# Editing a minibinder against a Thermotogales histidine kinase

The target is a histidine kinase from Thermotogales, possibly just one domain of it.

Target sequence: MGLLTLADHVHDIAENAVKAGAKNVKLIINETEDFFLFSVEDDGPGIKNVEDVFDPFYTTRSKKIRKVGLGLPFLKQATEATGGFVKIESEIGKGTKVTAKFFKKHIDCQPVGDLASVFFSLLMNQNVNFKIIRCRNDDCYSIESDIIKKYLGNIDSSSKLKILKDIINEMEKNLEEE

Starting minibinder: DDDDEDAFIIIKLLKYLLKQSSGKKLIKRIIKLAKRYAKNNKKAQKLLNELIAFVDEYYAKNDFIDELRRQ

Co-folded model of the target and the binder:
């Protein structure tokens, strides 16, 4: 899986929370002409060695089998290439919050990418409640797994998938209007 | 059959968005989406038209209040 867009980074970090066992994930994205700022906050188990998560080769992996692609090292590199940052706040047993800022006008900033597809993918998770707050300048919307389940039920048909995709696309188009 | 239900689902979402005081621009976009889903469903069209009338009155009231605040 390539981390080619800002949306890819968002997706990767949100999936880390799911893989860690979180039941509730809050994703906030604030975008302007100047920056792209996102945070992912979860109620998972927390991170034991926060300082080590940025080392793609840290000893928590088997020396015989090496897996490339811890998303946090790549996120740190991508944000810092623009003059931005990554911040991690974590407490064992309480959860983790990852915050990342990119400066969009920097020539090395990756394109924003397809946030609607990322939100769609995250909201399809049946066992994790995602709350997504998406802002561009002063315009915001929010969408939440529990609200989707209330109005669509379980997403178990192609018709319901299309409705969810259409709704998310319209919310994104509303932010891009002008 | 199941496609007919889709229009009513989107209409329910519109009511929710109004309850949350969602912005006028977003509500109008979702109304357009609901019209597409209700294209061949006269019962849904009738319900949607009633909701549109309410939406128009709701935002006319808010526009008036916003204008007073600017003065």
């Amino acid at each position: 899986m390539g981390l080619l867009t800002l949306a890819d980074h968002v997706h990767d970090i949100a999936e880390n929370a799911v893989k860690a066992g979180a039941k509730n994930v809050k994703l906030i994205i604030n975008e302007t002409e100047d920056f792209f700022l996102f945070s992912v906050e979860d109620d998972g188990p927390g991170i034991k060695n926060v300082e080590d998560v940025f080392d793609p080769f840290y000893t928590t992996r088997s020396k015989k089998i090496r897996k490339v692609g811890l998303g946090l090292p790549f996120l740190k590199q991508a944000t810092e290439a623009t003059g931005g940052f990554v911040k991690i706040e974590s407490e064992i047993g309480k959860g983790t919050k990852v915050t990342a800022k990119f400066f969009k006008k920097h020539i090395d900033c990756q394109p924003v990418g397809d946030l609607a597809s990322v939100f769609f993918s995250l909201l399809m998770n049946q066992n994790v409640n995602f709350k997504i707050i998406r802002c561009r300048n002063d315009d915001c919307y929010s969408i939440e797994s529990d609200i989707i389940k209330k109005y669509l039920g379980n997403i178990d048909s192609s018709s319901k998938l299309k409705i969810l995709k259409d709704i998310i696309n319209e919310m994104e188009k509303n932010l891009e209007e002008e | 059959d199941d496609d007919d239900e889709d229009a009513f689902i989107i209409i329910k979402l519109l009511k929710y968005l109004l309850k949350q005081s969602s912005g006028k621009k977003l509500i109008k976009r979702i109304i357009k989406l609901a019209k597409r889903y209700a294209k061949n469903n006269k019962k849904a069209q009738k319900l949607l038209n009633e909701l549109i009338a309410f939406v128009d009155e709701y935002y006319a009231k808010n526009d008036f209040i916003d204008e007073l605040r600017r003065q």

All structures and binding outcomes here are computed predictions, with no experimental measurements behind them.

## Step 1: Q20P, R29A, Y37R

After Q20P, R29A and Y37R, predicted binding was sharply reduced. No reliable pose emerged. In the binder's second helix, Arg29 had formed salt bridges with target Glu170 and Glu177, while Tyr37 had hydrogen-bonded to target Lys162 and Asp166. Gln20 had no steady contact, but proline could have distorted the first helix. The edits' effects could not be separated.

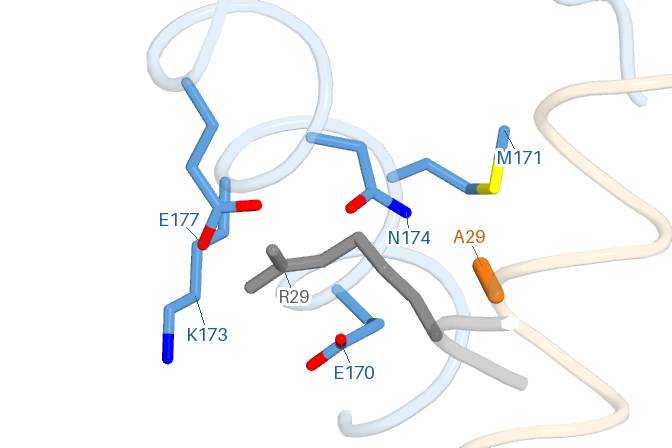
R29A near target Glu170, Asn174 and Glu177, with the old side chain gray, the new one orange and target residues blue. Each close-up shows one of several predicted models, with close polar atoms joined by dashes; some don't hold up in repeat predictions, and the text doesn't count them.

## Step 2: I30H

The I30H variant was predicted to bind far less strongly than the parent, still the starting design. Binder Ile30, in the second helix, had rested against target Glu170, and with histidine the binding mode became uncertain. A polar ring probably fitted poorly where a branched hydrocarbon had packed.

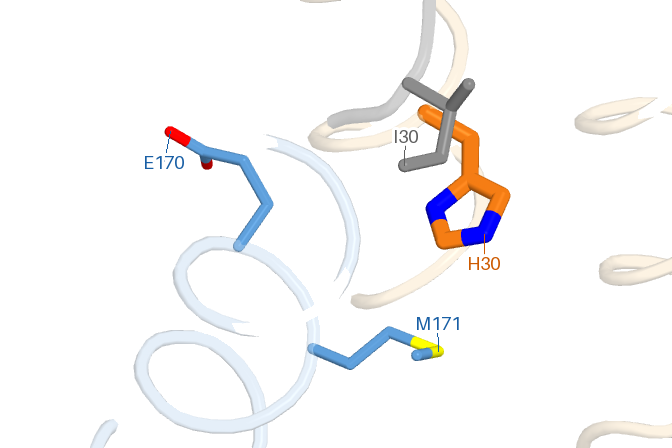
I30H beside target Glu170 and Met171.

## Step 3: K12F

When K12F was applied, predicted binding went down. Lysine and phenylalanine at this first-helix position both only grazed target Tyr151, so the ring bought no real packing. Binder Leu13 gained contact with that tyrosine, and the contacts left the decline unexplained.

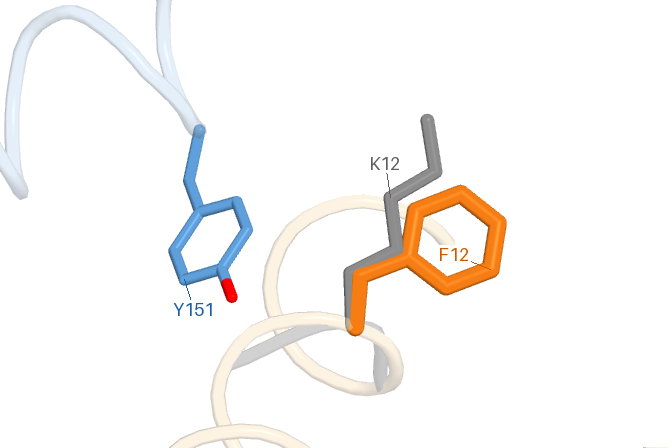
K12F next to target Tyr151.

## Step 4: Y16R, K25Y, R36L

Following Y16R, K25Y and R36L, the binder was expected to bind much more weakly. Its pose shifted. Binder Arg16 kept the tyrosine's packing on target Ile147 and Tyr151, but brought positive charge close to target Lys150. Binder Tyr25 lay against target Glu178, giving up the lysine's hydrogen bond to the target's Asn174 backbone, and Leu36 lost the arginine's faint touch on target Glu170. Repulsion and the missing hydrogen bond were both plausible causes.

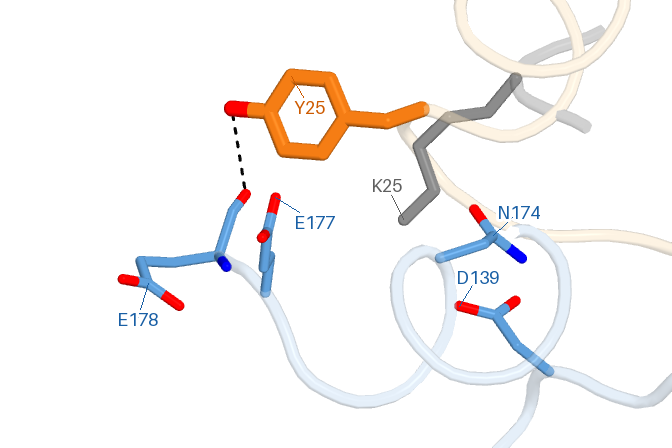
K25Y with target Asp139, Asn174, Glu177 and Glu178.

## Step 5: L13A, R29K, L33I

Modelled binding after L13A, R29K and L33I was greatly reduced. The binder could not be placed with confidence. Its Leu13 and Leu33, one from each helix, had both packed on target Ile167, while Arg29 had paired with the target's glutamates. Shrinking one leucine and reshaping the other may have undermined a shared hydrophobic patch.

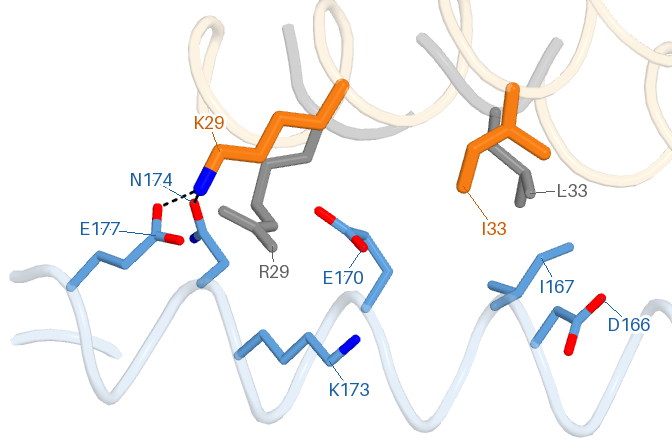
R29K and L33I near target Asp166, Ile167, Glu170 and Glu177.

## Step 6: R29K

With R29K alone, the variant was predicted to bind about as strongly as the parent. Lysine kept the salt bridge to target Glu177 but lost the one to Glu170. Elsewhere, binder Asp6 gained a salt bridge with target Lys162, and binder Leu33 lost its packing. This neutral result pointed to the leucine edits, or the combination, as the trouble in step 5.

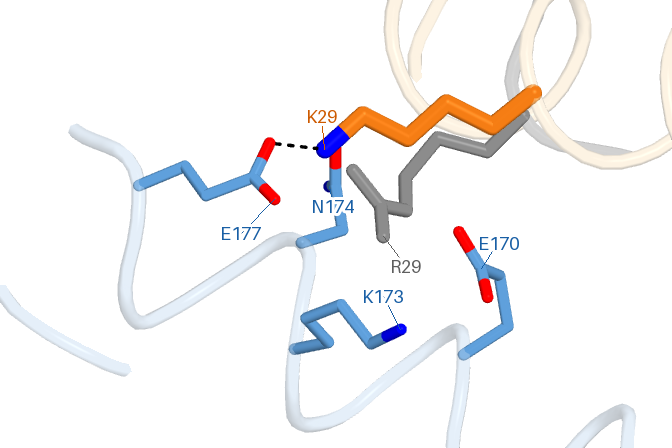
R29K among target Glu170, Lys173, Asn174 and Glu177.

## Step 7: K12R

Applying K12R left predicted binding essentially flat. Arginine packed on target Tyr151, which lysine had only brushed. Its flat, charged group is chemically suited to an aromatic ring, but the extra contact brought no clear benefit, and the starting design remained the parent.

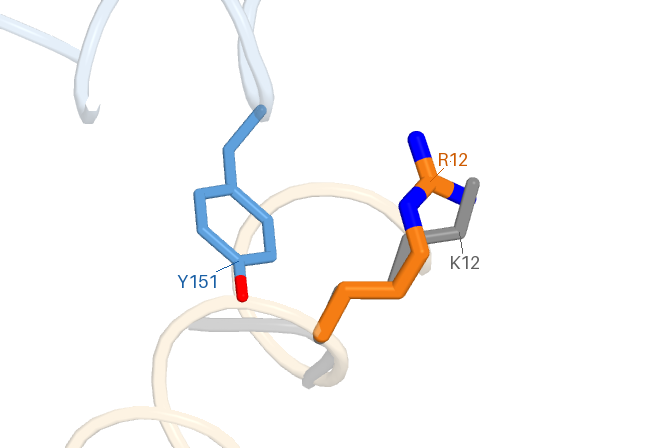
K12R alongside target Tyr151.

## Step 8: R29A

Following R29A alone, the binder was predicted to bind more strongly, and this variant became the parent. Alanine gave up both salt bridges and sat against target Glu170, Met171 and Asn174. The pose shifted: binder Ile9 and Leu13 gained packing on target Tyr151, and Leu13 also reached Ile148, while binder Asp6 lost its hold on target Ser159 and Ile163.

A small side chain probably let the second helix settle against the target in a way that neither arginine nor lysine allowed. The loss in step 1 therefore seemed to involve Q20P, Y37R or both.

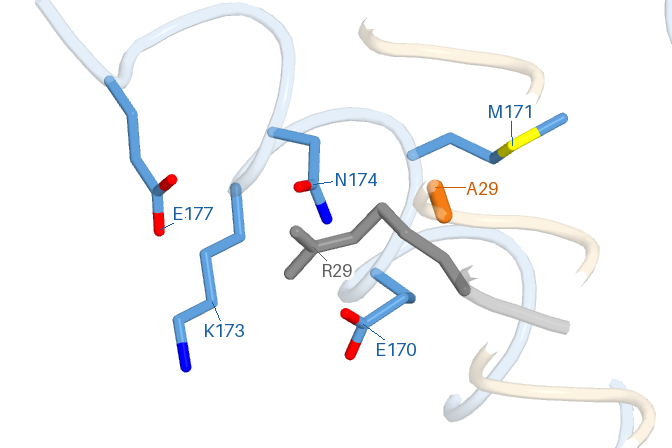
R29A with target Glu170, Met171, Lys173, Asn174 and Glu177.

## Step 9: I10E, L26K, R36N

Computed binding after I10E, L26K and R36N was heavily reduced. No dependable pose remained. In the parent, binder Leu26 nestled among target Asp139, Cys140, Tyr141, Met171 and Leu175, and binder Ile10 lay on target Ile163. Both edits put charge into largely hydrophobic packing. Asparagine also could not keep binder Arg36's salt bridges to target Asp166 and Glu170, so any of the three could have contributed.

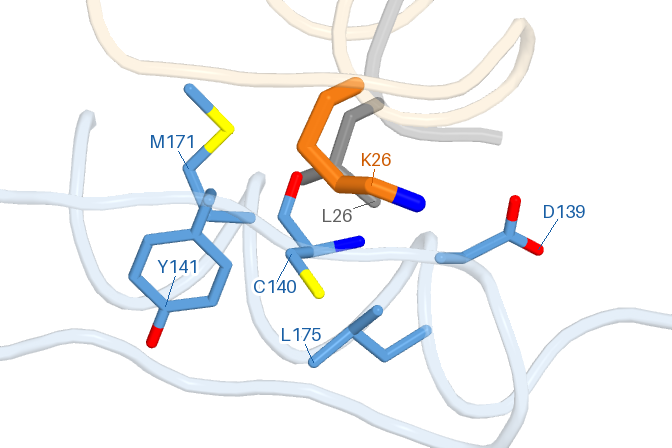
L26K amid target Asp139, Cys140, Tyr141, Met171 and Leu175.

## Step 10: L13Q, Y16H, K24G

The L13Q, Y16H and K24G variant was expected to bind far less strongly than the parent. Its placement was unreliable. Binder Leu13 had packed on target Ile148, Tyr151 and Leu152, a greasy surface ill-suited to glutamine, and binder Tyr16 had covered target Ile147 and Tyr151. Binder Lys24 had hydrogen-bonded through its backbone to target Asp139. Glycine could keep such a bond, but might have loosened the second helix.

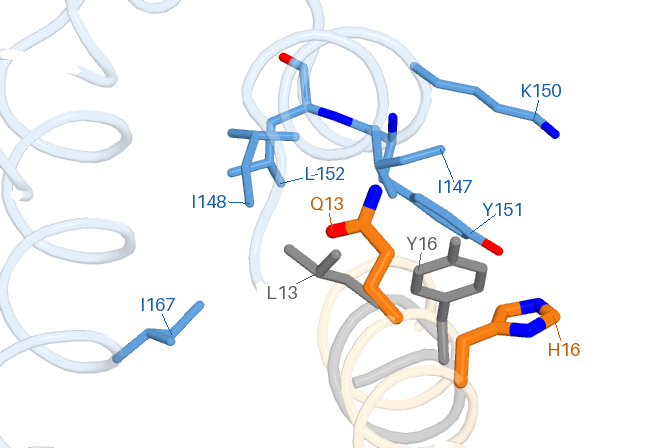
L13Q and Y16H, laid onto the earlier design's pose, near target Ile147, Ile148, Tyr151 and Leu152.

## Step 11: Q20M

With Q20M applied, modelled binding stayed roughly level. Binder Gln20 had skimmed the target strand from Cys140 to Ser142. Met20 formed a backbone-to-backbone hydrogen bond with Ser142, which needs no particular side chain, while binder Ala29 lost contact with target Met171. The edit was not kept.

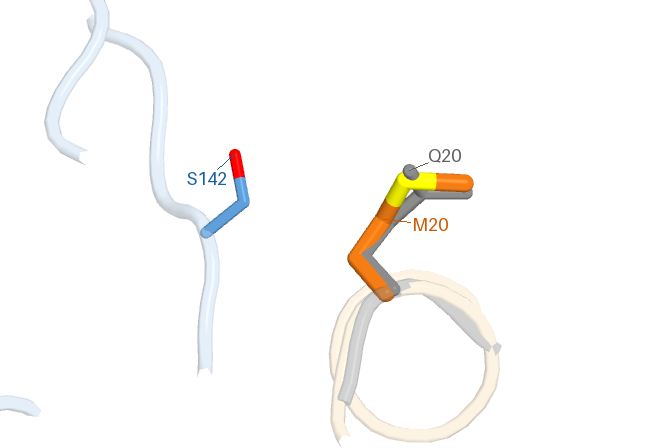
Q20M beside target Ser142.

## Step 12: I9A, S22K, L26I

Following I9A, S22K and L26I, the binder was predicted to bind more strongly, and all three edits passed into the new parent. Binder Ala9 only brushed target Tyr151, where isoleucine had packed. Lys22, in the binder's loop, kept serine's backbone hydrogen bond with target Cys140, and Ile26 occupied the same pocket as leucine.

The gains appeared elsewhere: binder Lys25 packed on target Leu175, and binder Lys32 gained a hydrogen bond to target Asn174 and a salt bridge to Glu177. Binder Leu17 and Ser21 lost packing. A subtle reseating may have helped, but no single edit could be credited.

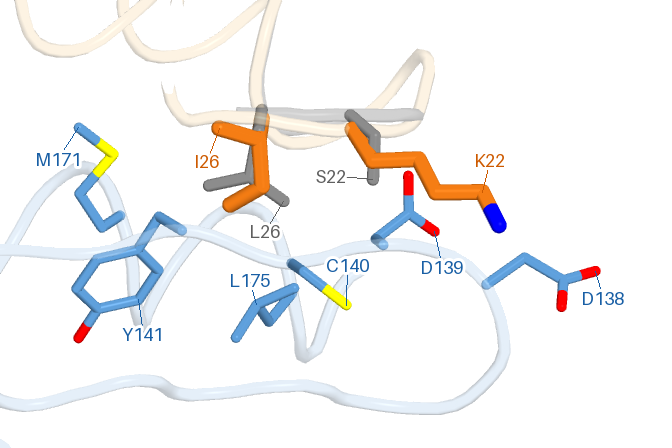
L26I and S22K near target Asp139, Cys140, Tyr141, Met171 and Leu175.

## Step 13: D4E, Y16H, L33V

Predicted binding after D4E, Y16H and L33V was about unchanged, so the parent stayed. Binder position 4 had no steady contact with either side chain. Binder His16 preserved the packing on target Ile147 and Tyr151, making it a less likely culprit in step 10. Binder Val33 still met target Ile167 and Glu170 but no longer reached Asp166, suggesting that a smaller hydrophobic residue sufficed in this pose.

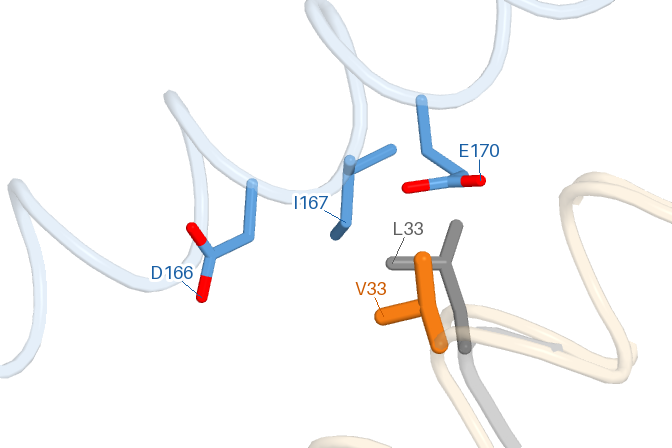
L33V with target Asp166, Ile167 and Glu170.

## Step 14: A9L, K12A, Y16E

The A9L, K12A and Y16E variant was computed to bind about as strongly as the parent, which it did not replace. In the first helix, Leu9 made only glancing contact with target Tyr151, much as alanine had, and Ala12 packed on it like the lysine before. Glu16 kept that contact but lost target Ile147. Binder Gln20 gained a hydrogen bond to target Ser142, while binder Lys32 lost its salt bridge. These first-helix positions seemed fairly forgiving.

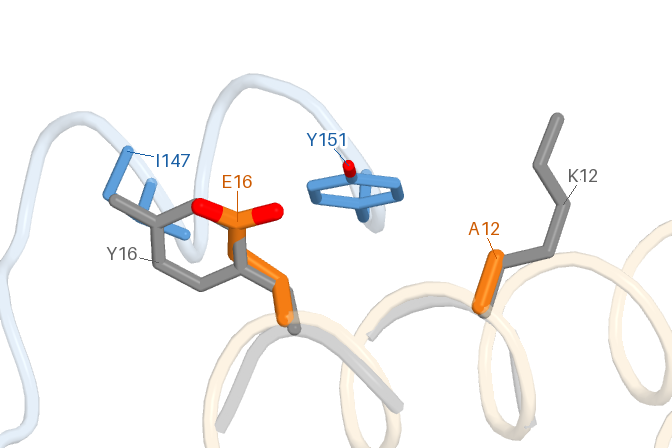
Y16E and K12A near target Ile147 and Tyr151.

## Step 15: A9F, I10Y, K32R

When A9F, I10Y and K32R were applied, predicted binding went down. Binder Phe9 reached target Leu152, Ile155, Lys160 and Ile163, and Tyr10 added target Ile167 to isoleucine's contact with Ile163. Binder Arg32 kept lysine's polar bonds but no longer packed on target Glu170. Meanwhile, binder Tyr37 lost packing on target Ile163 and Asp166, and binder Arg36 on Asp166. The new rings may have crowded out the second helix, although neither was tried alone.

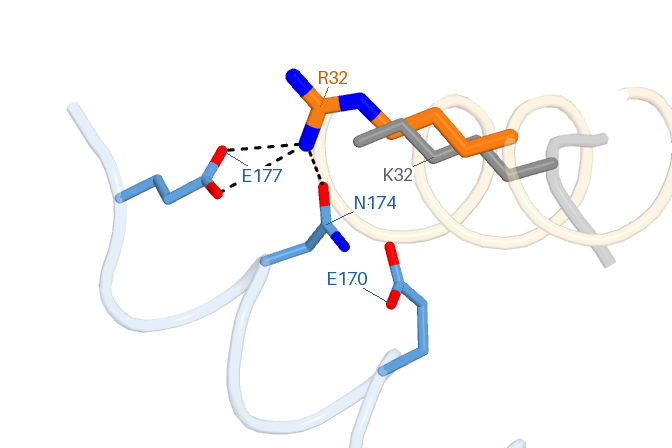
K32R with target Glu170, Asn174 and Glu177.

## What this target wants

The best design came from step 12 and carried I9A, S22K, L26I and R29A. It was predicted to bind far better than the start, with a confidently modelled interface.

Final sequence: DDDDEDAFAIIKLLKYLLKQSKGKKIIKAIIKLAKRYAKNNKKAQKLLNELIAFVDEYYAKNDFIDELRRQ

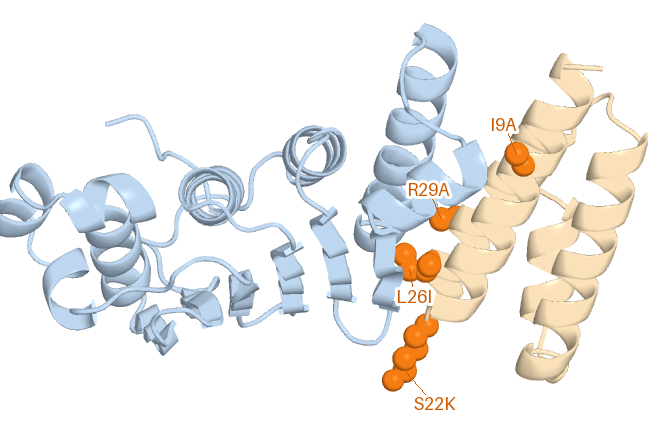
The final complex, with the target pale blue, the binder pale orange and side chains that differ from the start as orange spheres.

The predictions favored a small residue at binder position 29, against target Glu170, Met171 and Asn174, over a long one forming salt bridges. Around it, they favored aliphatic side chains: position 26 between target Tyr141, Met171 and Leu175, position 30 on Met171, position 33 on Ile167, and positions 10, 13 and 14 on Ile163, Tyr151, Leu152 and Ile167.

Polar contacts framed that core. Binder residues 22, 24 and 25 used their backbones to bond with target Cys140 and Asp139. Binder Lys28 and Lys32 paired with target Glu177, Arg36 paired with target Asp166 and Glu170, and Tyr37 hydrogen-bonded to Asp166. Binder positions 9, 12, 16 and 20 accepted some variety.

The predictions argued against histidine at binder position 30 and phenylalanine at 12. With less certainty, because the edits came in groups, they also discouraged charged or polar residues at 10, 13 and 26, alanine at 13, arginine at 16 near target Lys150, proline at 20, and bulky rings at both 9 and 10.